# Design review: a nanobody against an HTH APSES-type domain-containing protein

Target, an HTH APSES-type domain-containing protein from Agaricomycetes: MSAQPSEQSTSGPRFRPYASPNHHVTKGRYITSNDPRGYIPVYEYPLNGQWIMLDMDDGYVLWTGIWKALGNNKADIVKIVDSQPDLAPRLRRVRGGYLKIQGTWMPYEIALRLARRVAWPIRHDLVPLFG

Starting nanobody, numbered sequentially along its chain: QVQLVESGGGLVQPGGSLRLSCAASGFRLIYYALSWVRQAPGEGFEWVSSINVIDKIYDGDSAKGRFTTSRDDAKNTLYLQMSNLQPEDTGVYYCATGSKSENGRKFGSWGQGTQVTVSS

Folding the sequences together gives this model.
């Protein structure tokens, strides 16, 4: 019996969106060579002309979507990240594939803590992601 | 225009305490890692401590056990509480955007500094 890879891929915690009456969360799967899996599987929903995305497997969050949904400039993400040498190695940068998945992805816990500090104006619209 | 202004320096006897402040204008500190850096007379810059955007604090050897870094996002101000000061702590203290950590260091905007003098 050698069918262990799929069982390994399903073991451990899974990330799921919180229920929200105001947002319809859907599933997506986006092919990209910028990810070792060859694709990024997500829960996603639109907000303020952007896409809010949560990686189904490891809980990475598309920070670029949140930042732009706040009305901010994408260039500011680079400045903020460059000031954080301790966080930069933990981030995932996607530069290829579908435009909607491109940007900076953060571990869930980092995204949550950062959102609590800088995304207060849209906190009610982030319920599917953070509760 | 972007500014960082340090204050709270002064003359203190060995063993004394000071609280330094760094007020920002023209931008929000909440979005940045922040650091304290000092320069003794005739010496290069020495990193003192940093706090990142998720409030993780990193202390240099000079700060451990004696200095506490904090920030107040509502006042847009970074603080350094210094205790048990010694003559070796004498220097100009700067705040800066950016951070030092095990993975490297990057500093951006700097203040003009505040003088701390520790002597009998």
């Amino acid at each position: 019996m050698s069918a262990q890879p799929s069982e390994q891929s399903t073991s451990g915690p899974r990330f799921r969106p919180y229920a929200s009456p105001n947002h319809h969360v859907t599933k997506g799967r986006y092919i990209t060579s910028n990810d070792p899996r060859g694709y990024i599987p997500v829960y996603e929903y639109p907000l303020n002309g952007q896409w809010i995305m949560l990686d189904m497997d490891d809980g990475y969050v598309l920070w670029t979507g949140i930042w732009k949904a706040l009305g901010n400039n994408k260039a500011d993400i680079v400045k903020i990240v460059d000031s954080q040498p301790d966080l930069a190695p933990r981030l995932r940068r996607v530069r290829g594939g579908y435009l909607k998945i491109q940007g900076t992805w953060m571990p869930y816990e980092i995204a949550l803590r950062l959102a609590r500090r800088v995304a207060w104006p849209i906190r009610h619209d982030l319920v599917p992601l953070f509760g | 225009q972007v500014q960082l202004v340090e204050s709270g320096g002064g003359l203190v006897q060995p063993g004394g305490s000071l609280r330094l402040s760094c007020a920002a204008s023209g931008f929000r500190l909440i979005y940045y890692a922040l650091s304290w850096v000092r320069q003794a007379p005739g010496e290069g810059f020495e990193w003192v401590s940093s706090i990142n955007v998720i409030d993780k604090i990193y202390d240099g050897d000079s700060a451990k056990g004696r200095f506490t870094t904090s920030r107040d996002d509502a006042k847009n101000t970074l603080y350094l509480q210094m205790s048990n000061l010694q003559p070796e702590d004498t220097g100009v203290y700067y705040c800066a955007t950016g951070s030092k950590s095990e993975n490297g260091r990057k500093f951006g905007s700097w203040g003009q500094g505040t003088q701390v003098t520790v002597s009998s």

All structures and binding outcomes here are computed predictions, with no affinity measurements behind them.

Round 1. I30Y/G104M/K106R changes the binder's CDR1 and CDR3. Ile30 rests against target Arg117 and Val118, Gly104 grazes target Pro85, and Lys106 lies against target Asp82. The combination is computed to be unfavorable relative to the starting design. No reliable pose emerges, so the new contacts are unknown. Larger side chains may crowd the interface, but no single swap can be blamed.

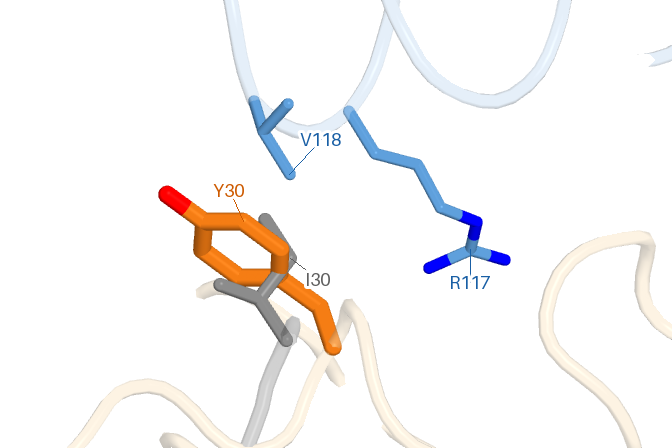
I30Y beside target Arg117 and Val118, with the old side chain gray, the new one orange and target residues blue. Only one of the repeated predictions is pictured each time, with dashes for its possible hydrogen bonds; the description keeps to bonds found in a majority of the models.

Round 2. Y58R/N103D alters CDR2 Tyr58, which lies against target Asp86 and hydrogen-bonds to it, and CDR3 Asn103, which brushes target Pro85, Asp86 and Pro89. By the score, the variant is inferior to the starting design. Its placement is uncertain. One possibility is that an aspartate at binder position 103 is repelled by target Asp86.

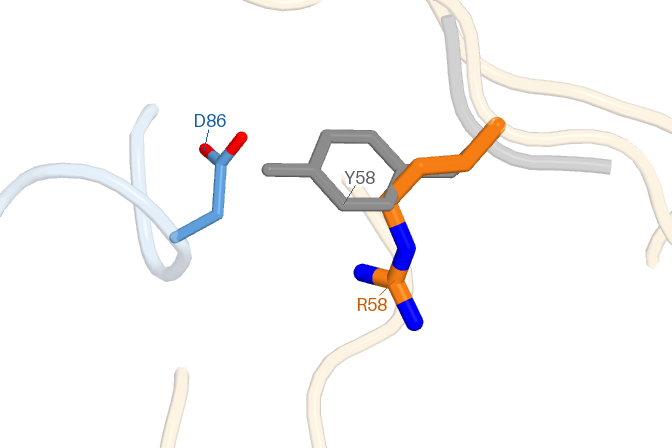
Y58R with target Asp86.

Round 3. K100R/E102R puts arginines at two CDR3 positions that have no consistent contact with the target. This pair is computed to be unfavorable, and the starting design remains the current lead. The variant has no dependable pose, and the contacts do not explain the loss.

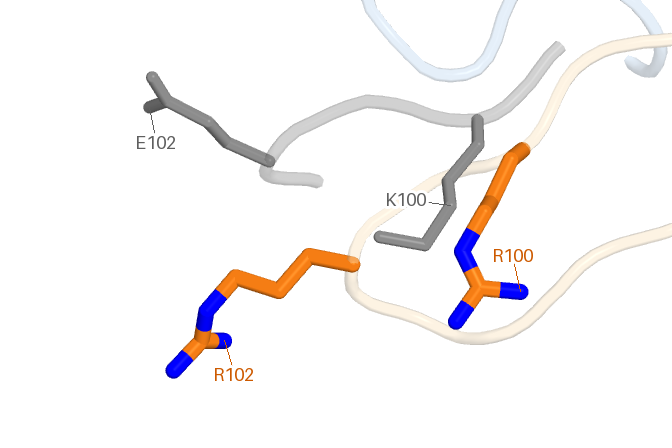
K100R and E102R, with no target residue near enough to draw.

Round 4. I30E/G98T/G104W replaces the binder isoleucine that meets target Arg117 and Val118, along with two CDR3 glycines: Gly98 skims target Ser83, and Gly104 skims target Pro85. The result is far inferior by the score, with no convincing pose. A carboxylate may suit target Val118 poorly, and losing two glycines could restrict the loop, though these effects cannot be separated.

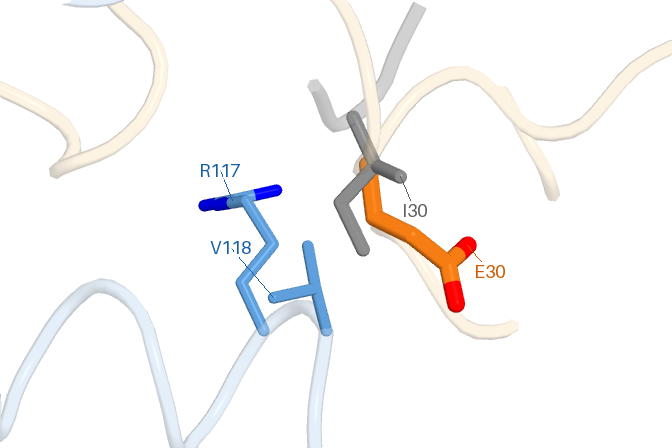
I30E with target Arg117 and Val118.

Round 5. In Y58G/S99N/G104R, the binder residues replaced are Tyr58, hydrogen-bonded to target Asp86, and Ser99 and Gly104, which touch target Pro85 firmly and lightly, respectively. The set is computed to be strongly unfavorable. The complex is too uncertain to read, but disturbing several contacts with the same target loop, with no evident replacement, is a plausible cause.

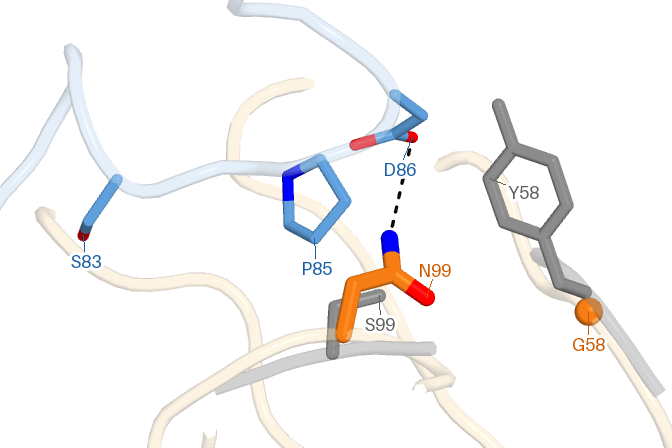
S99N and Y58G with target Ser83, Pro85 and Asp86.

Round 6. K56E/Y58R pairs a charge reversal at CDR2 Lys56, which has no stable target contact, with replacement of the tyrosine bonded to target Asp86. The variant is superior by the score and becomes the current lead. Binder Glu56 forms salt bridges with target Arg90 and Arg113, despite the like charge of target Asp86 nearby, while binder Arg58 only grazes Asp86. Since Y58R also appears in the unfavorable round 2, the acid facing two arginines is the likelier source of the gain, although it is not tested alone.

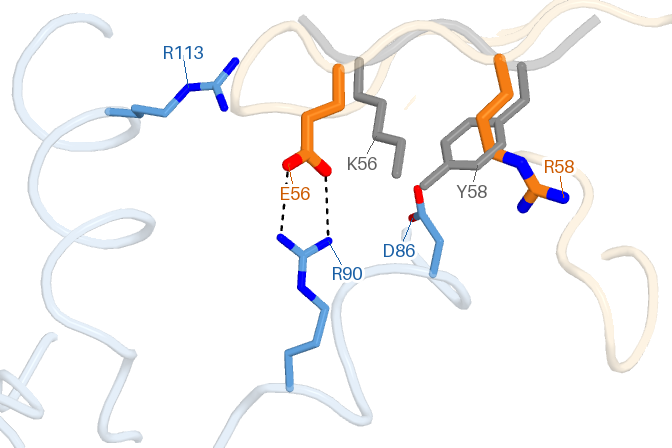
Y58R and K56E with target Asp86, Arg90 and Arg113.

Round 7. L29G/I30R/K100R changes binder Ile30, now resting on target Val118, and binder Leu29 and Lys100, neither of which holds a target contact. The combination is computed to be favorable, and all three swaps are carried forward. Binder Arg30 hydrogen-bonds with target Arg117, including its backbone, Arg100 brushes target Pro85, and Gly29 stays clear. Arginine's long reach and donor groups may suit that backbone in a way the earlier tyrosine and glutamate do not, but the credit is shared.

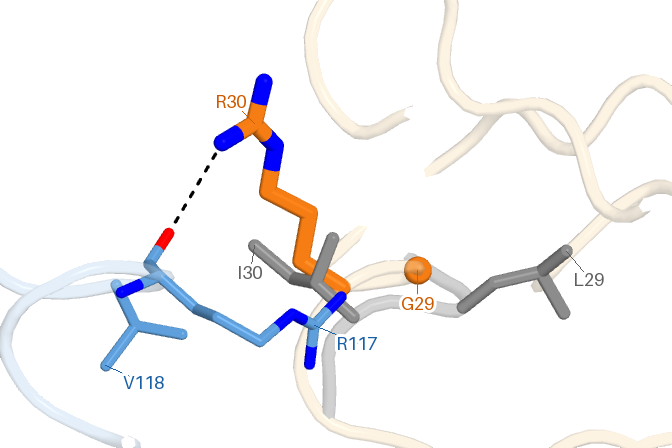
I30R and L29G with target Arg117 and Val118.

Round 8. Y32N/G104P edits a CDR1 tyrosine and a CDR3 glycine, both without persistent target contacts in the current lead. The score is essentially unchanged, and neither swap is kept. Neither new residue engages the target, which may explain the tolerance. Binder Arg30 gains packing against target Arg117, to no evident advantage.

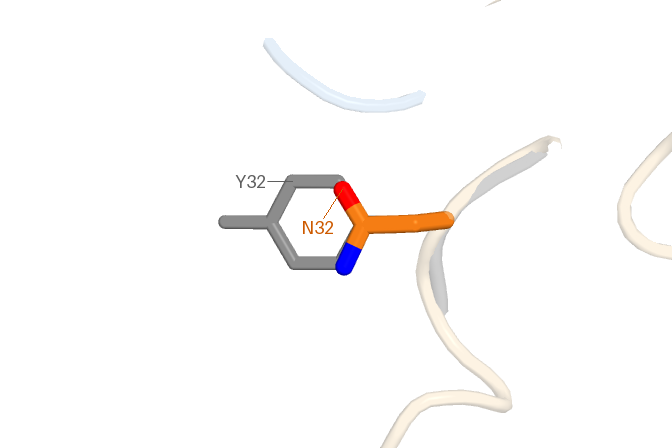
Y32N, with no target residue close enough to show.

Round 9. Y31T/I54T/E56Y changes three well-connected binder residues. Tyr31 sits against target Trp67, Ile80 and Val118. Ile54 contacts target Leu87, Ile110, Arg113 and Leu114, with a backbone hydrogen bond to Arg113, and Glu56 pairs with target Arg90 and Arg113. By the score this variant is far inferior, and it has no trustworthy pose. The threonines probably cover too little hydrophobic surface, while tyrosine cannot supply the charge for salt bridges.

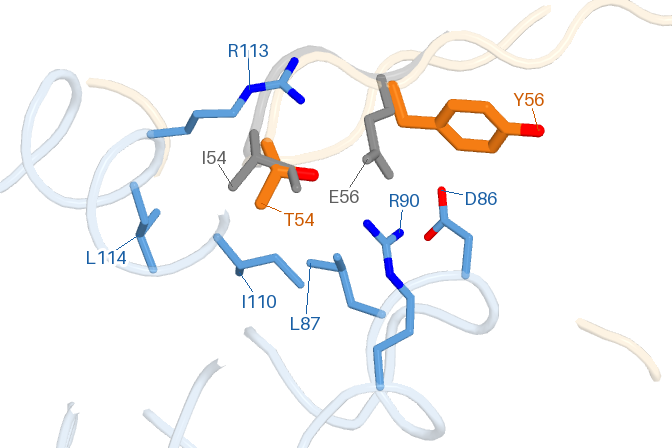
I54T and E56Y, laid onto the earlier design's pose, with target Asp86, Leu87, Arg90, Ile110, Arg113 and Leu114.

Round 10. D55V/S101K replaces CDR2 Asp55, salt-bridged to target Arg117, and CDR3 Ser101, in light contact with target Pro85. The pair is computed to be unfavorable against the current lead. Binder Val55 merely leans on Arg117, Lys101 finds no regular partner, and binder Ala33 loses its contact with target Gln84. A branched, nonpolar residue may fit poorly beside the arginine, or the lysine may be responsible.

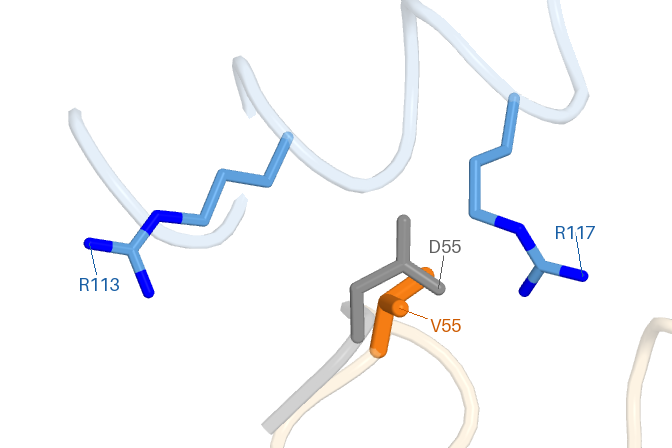
D55V with target Arg113 and Arg117.

Round 11. D55N/S99R/E102R changes the same salt-bridged binder aspartate, plus Ser99, which skims target Gln84 and Pro85, and Glu102, which has no fixed partner. It scores about level with the current lead and is not adopted. Binder Asn55 packs against target Arg117, Arg99 grazes target Asp82 and Ser83, and Arg102 remains free. Elsewhere, binder Arg100 meets target Asp82 and Arg105 pairs with target Asp86, but Arg58 nears the like charge of target Arg90. Gains and losses may cancel, and the salt bridge from position 55 looks dispensable.

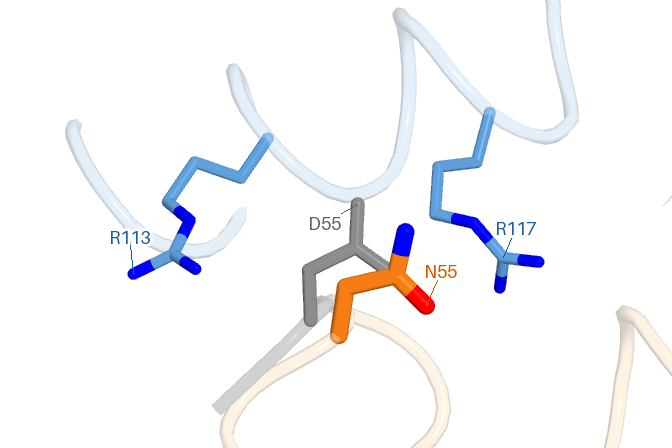
D55N with target Arg113 and Arg117.

Round 12. R28N/Y31I/E56R acts on CDR1 and CDR2. Binder Arg28 hydrogen-bonds to target Asn72 and pairs with target Asp76, Tyr31 covers target Trp67, Ile80 and Val118, and Glu56 bridges target Arg90 and Arg113. The set is computed to be highly unfavorable, with no credible pose. Arginine at 56 would face two positive charges, isoleucine may not match the ring's reach, and asparagine cannot form a salt bridge. Any of these could contribute.

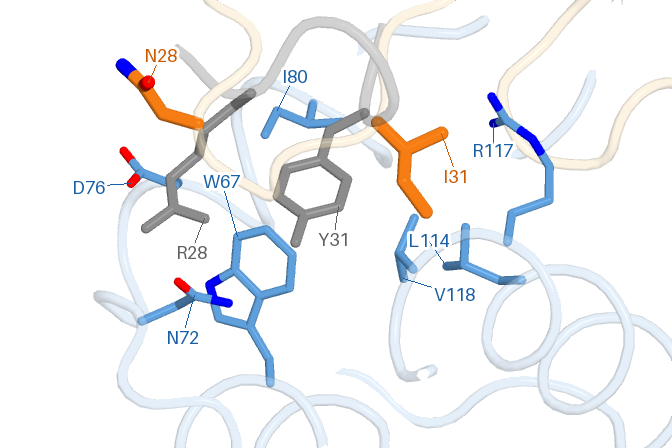
Y31I and R28N, laid onto the earlier design's pose, with target Trp67, Asn72, Asp76, Ile80 and Val118 among the residues drawn.

Round 13. Y32N/D55N/G108D combines changes at binder Tyr32 and Gly108, neither in steady contact, with one at Asp55, the partner of target Arg117. Superior by the score, this variant becomes the current lead. Binder Asn32 settles against target Ser83, Asn55 makes a backbone hydrogen bond with target Arg113, and Asp108 stays off the target. Binder Phe27 also gains contact with target Asp76 and Ile80, and Val53 with Ile80. Each asparagine has appeared in a neutral round, so the closer fit may require both together, or an indirect effect of Asp108.

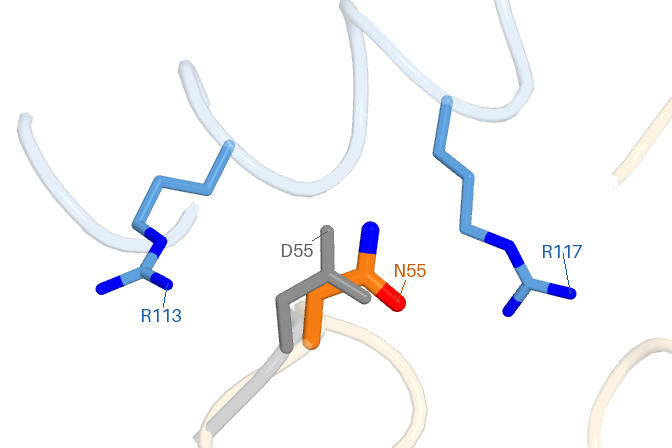
D55N with target Arg113 and Arg117.

Round 14. E102R/R105S/K106G changes three charged CDR3 residues, none of which holds on to the target in the current lead. The computed effect is neutral, so the swaps are dropped. The replacements make no lasting contacts either, suggesting that this stretch contributes little in the present pose.

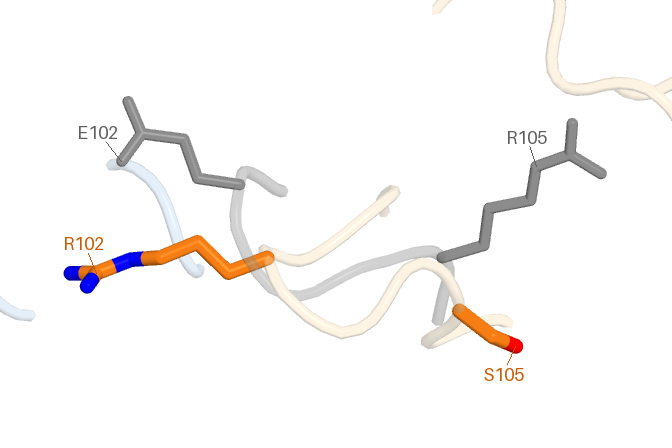
E102R and R105S, with no target residue within drawing range.

Round 15. V53E/N55W/R58G falls entirely in CDR2. Binder Val53 nestles among target Ile80, Gln84 and Leu114, with backbone hydrogen bonds to Gln84 and Arg117. Asn55 has its backbone bond with target Arg113, and Arg58 just reaches target Asp86. The variant is far inferior by the score and cannot be placed reliably. Burying a charge at 53 is probably costly, and tryptophan may be too bulky at 55.

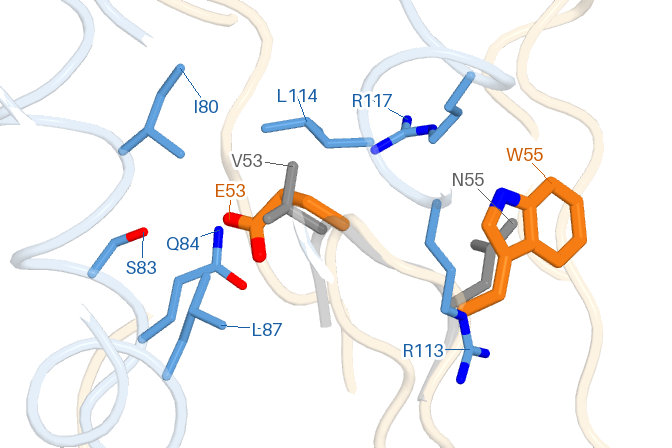
V53E and N55W, laid onto the earlier design's pose, with target Ile80, Gln84, Arg113, Leu114 and Arg117 among the residues drawn.

Round 16. F27Y/V53S/E56W replaces binder Phe27, which lies on target Asp76 and Ile80, Val53, which sits among target Ile80, Gln84 and Leu114, and Glu56, which pairs with target Arg90 and Arg113. The combination is computed to be strongly unfavorable. The nanobody adopts a different pose: Tyr27 has no steady contact, Ser53 grazes target Leu112, and Trp56 lies against target Ala115, Ala119, Trp120, Arg123 and Leu126. That new packing apparently cannot make up for the lost hydrophobic and charged anchors.

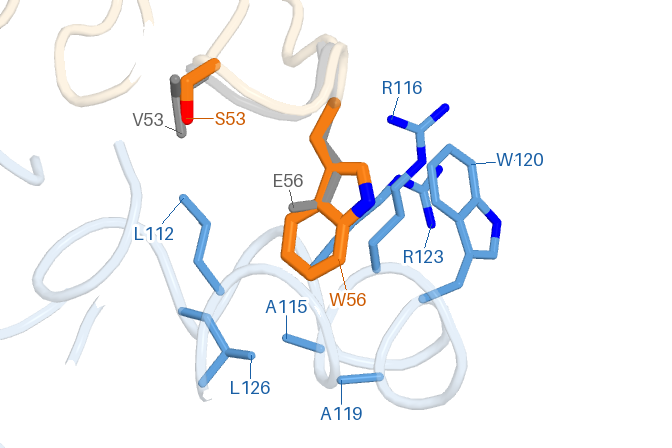
E56W and V53S, with the old binder laid onto the new pose, near target Leu112, Ala115, Arg116, Ala119, Trp120, Arg123 and Leu126.

Round 17. G29I/N32Y/E56S changes binder Gly29, which has no regular target contact, Asn32, which rests on target Ser83, and the doubly salt-bridged Glu56. The score rates it far inferior to the current lead. Binder Ile29 stays clear, Tyr32 only skims target Ser83 and Gln84, and Ser56 makes a hydrogen bond to target Arg113 in place of the salt bridges. Binder Phe27 loses its packing, and Tyr31 its backbone bond with target Gln84. New contacts from binder Arg30, Asn52 and Asn55 to target Val118, Asp86 and Arg117, respectively, do not appear to offset the lost charge pairing and looser CDR1.

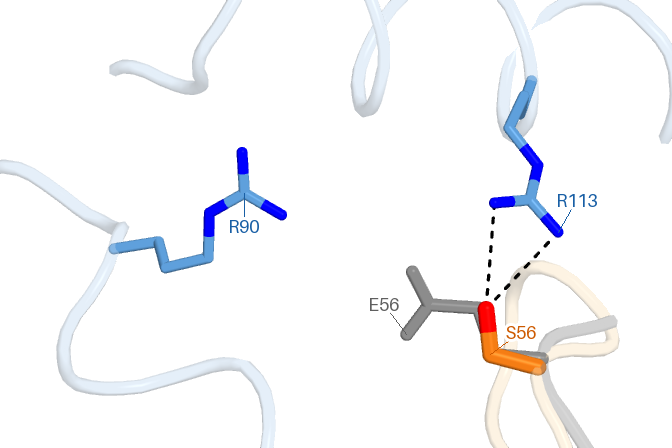
E56S with target Arg90 and Arg113.

The best design overall comes from round 13 and carries L29G/I30R/Y32N/D55N/K56E/Y58R/K100R/G108D. It is far superior to the start by the score, and its interface is predicted with confidence.

Final sequence: QVQLVESGGGLVQPGGSLRLSCAASGFRGRYNALSWVRQAPGEGFEWVSSINVINEIRDGDSAKGRFTTSRDDAKNTLYLQMSNLQPEDTGVYYCATGSRSENGRKFDSWGQGTQVTVSS

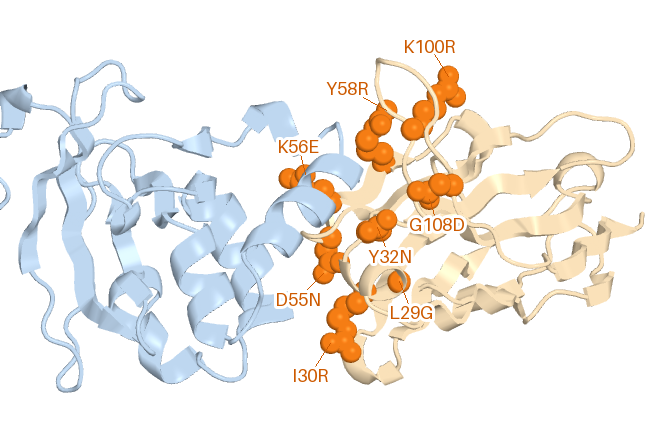
The whole final complex, with the target pale blue, the binder pale orange and side chains that differ from the start as orange spheres.

The predictions favor a binder that grips the target's helices mainly through CDR1 and CDR2. They favor aromatic rings at binder positions 27 and 31, with Phe27 on target Asp76 and Ile80, and Tyr31 on target Trp67, Ile80 and Val118. Aliphatic side chains suit 53 and 54, which together cover target Ile80, Ile110 and Leu114. Position 56 calls for an acid facing target Arg90 and Arg113: every variant replacing Glu56 fares far worse, though always alongside other swaps.

Around this core, the favored binder has Arg30 reaching the backbone of target Arg117, and compact, polar asparagines at 32 and 55 meeting target Ser83 and Arg113. Framework Asp73, never varied, keeps a salt bridge with target Arg117, while CDR3 adds little beyond Ser101 against target Pro85. The predictions argue against polar or charged replacements at 53 and 54, smaller residues at 31, valine or tryptophan at 55, and a neutral or positive side chain at 56. Because every round combines swaps, these preferences remain inferences.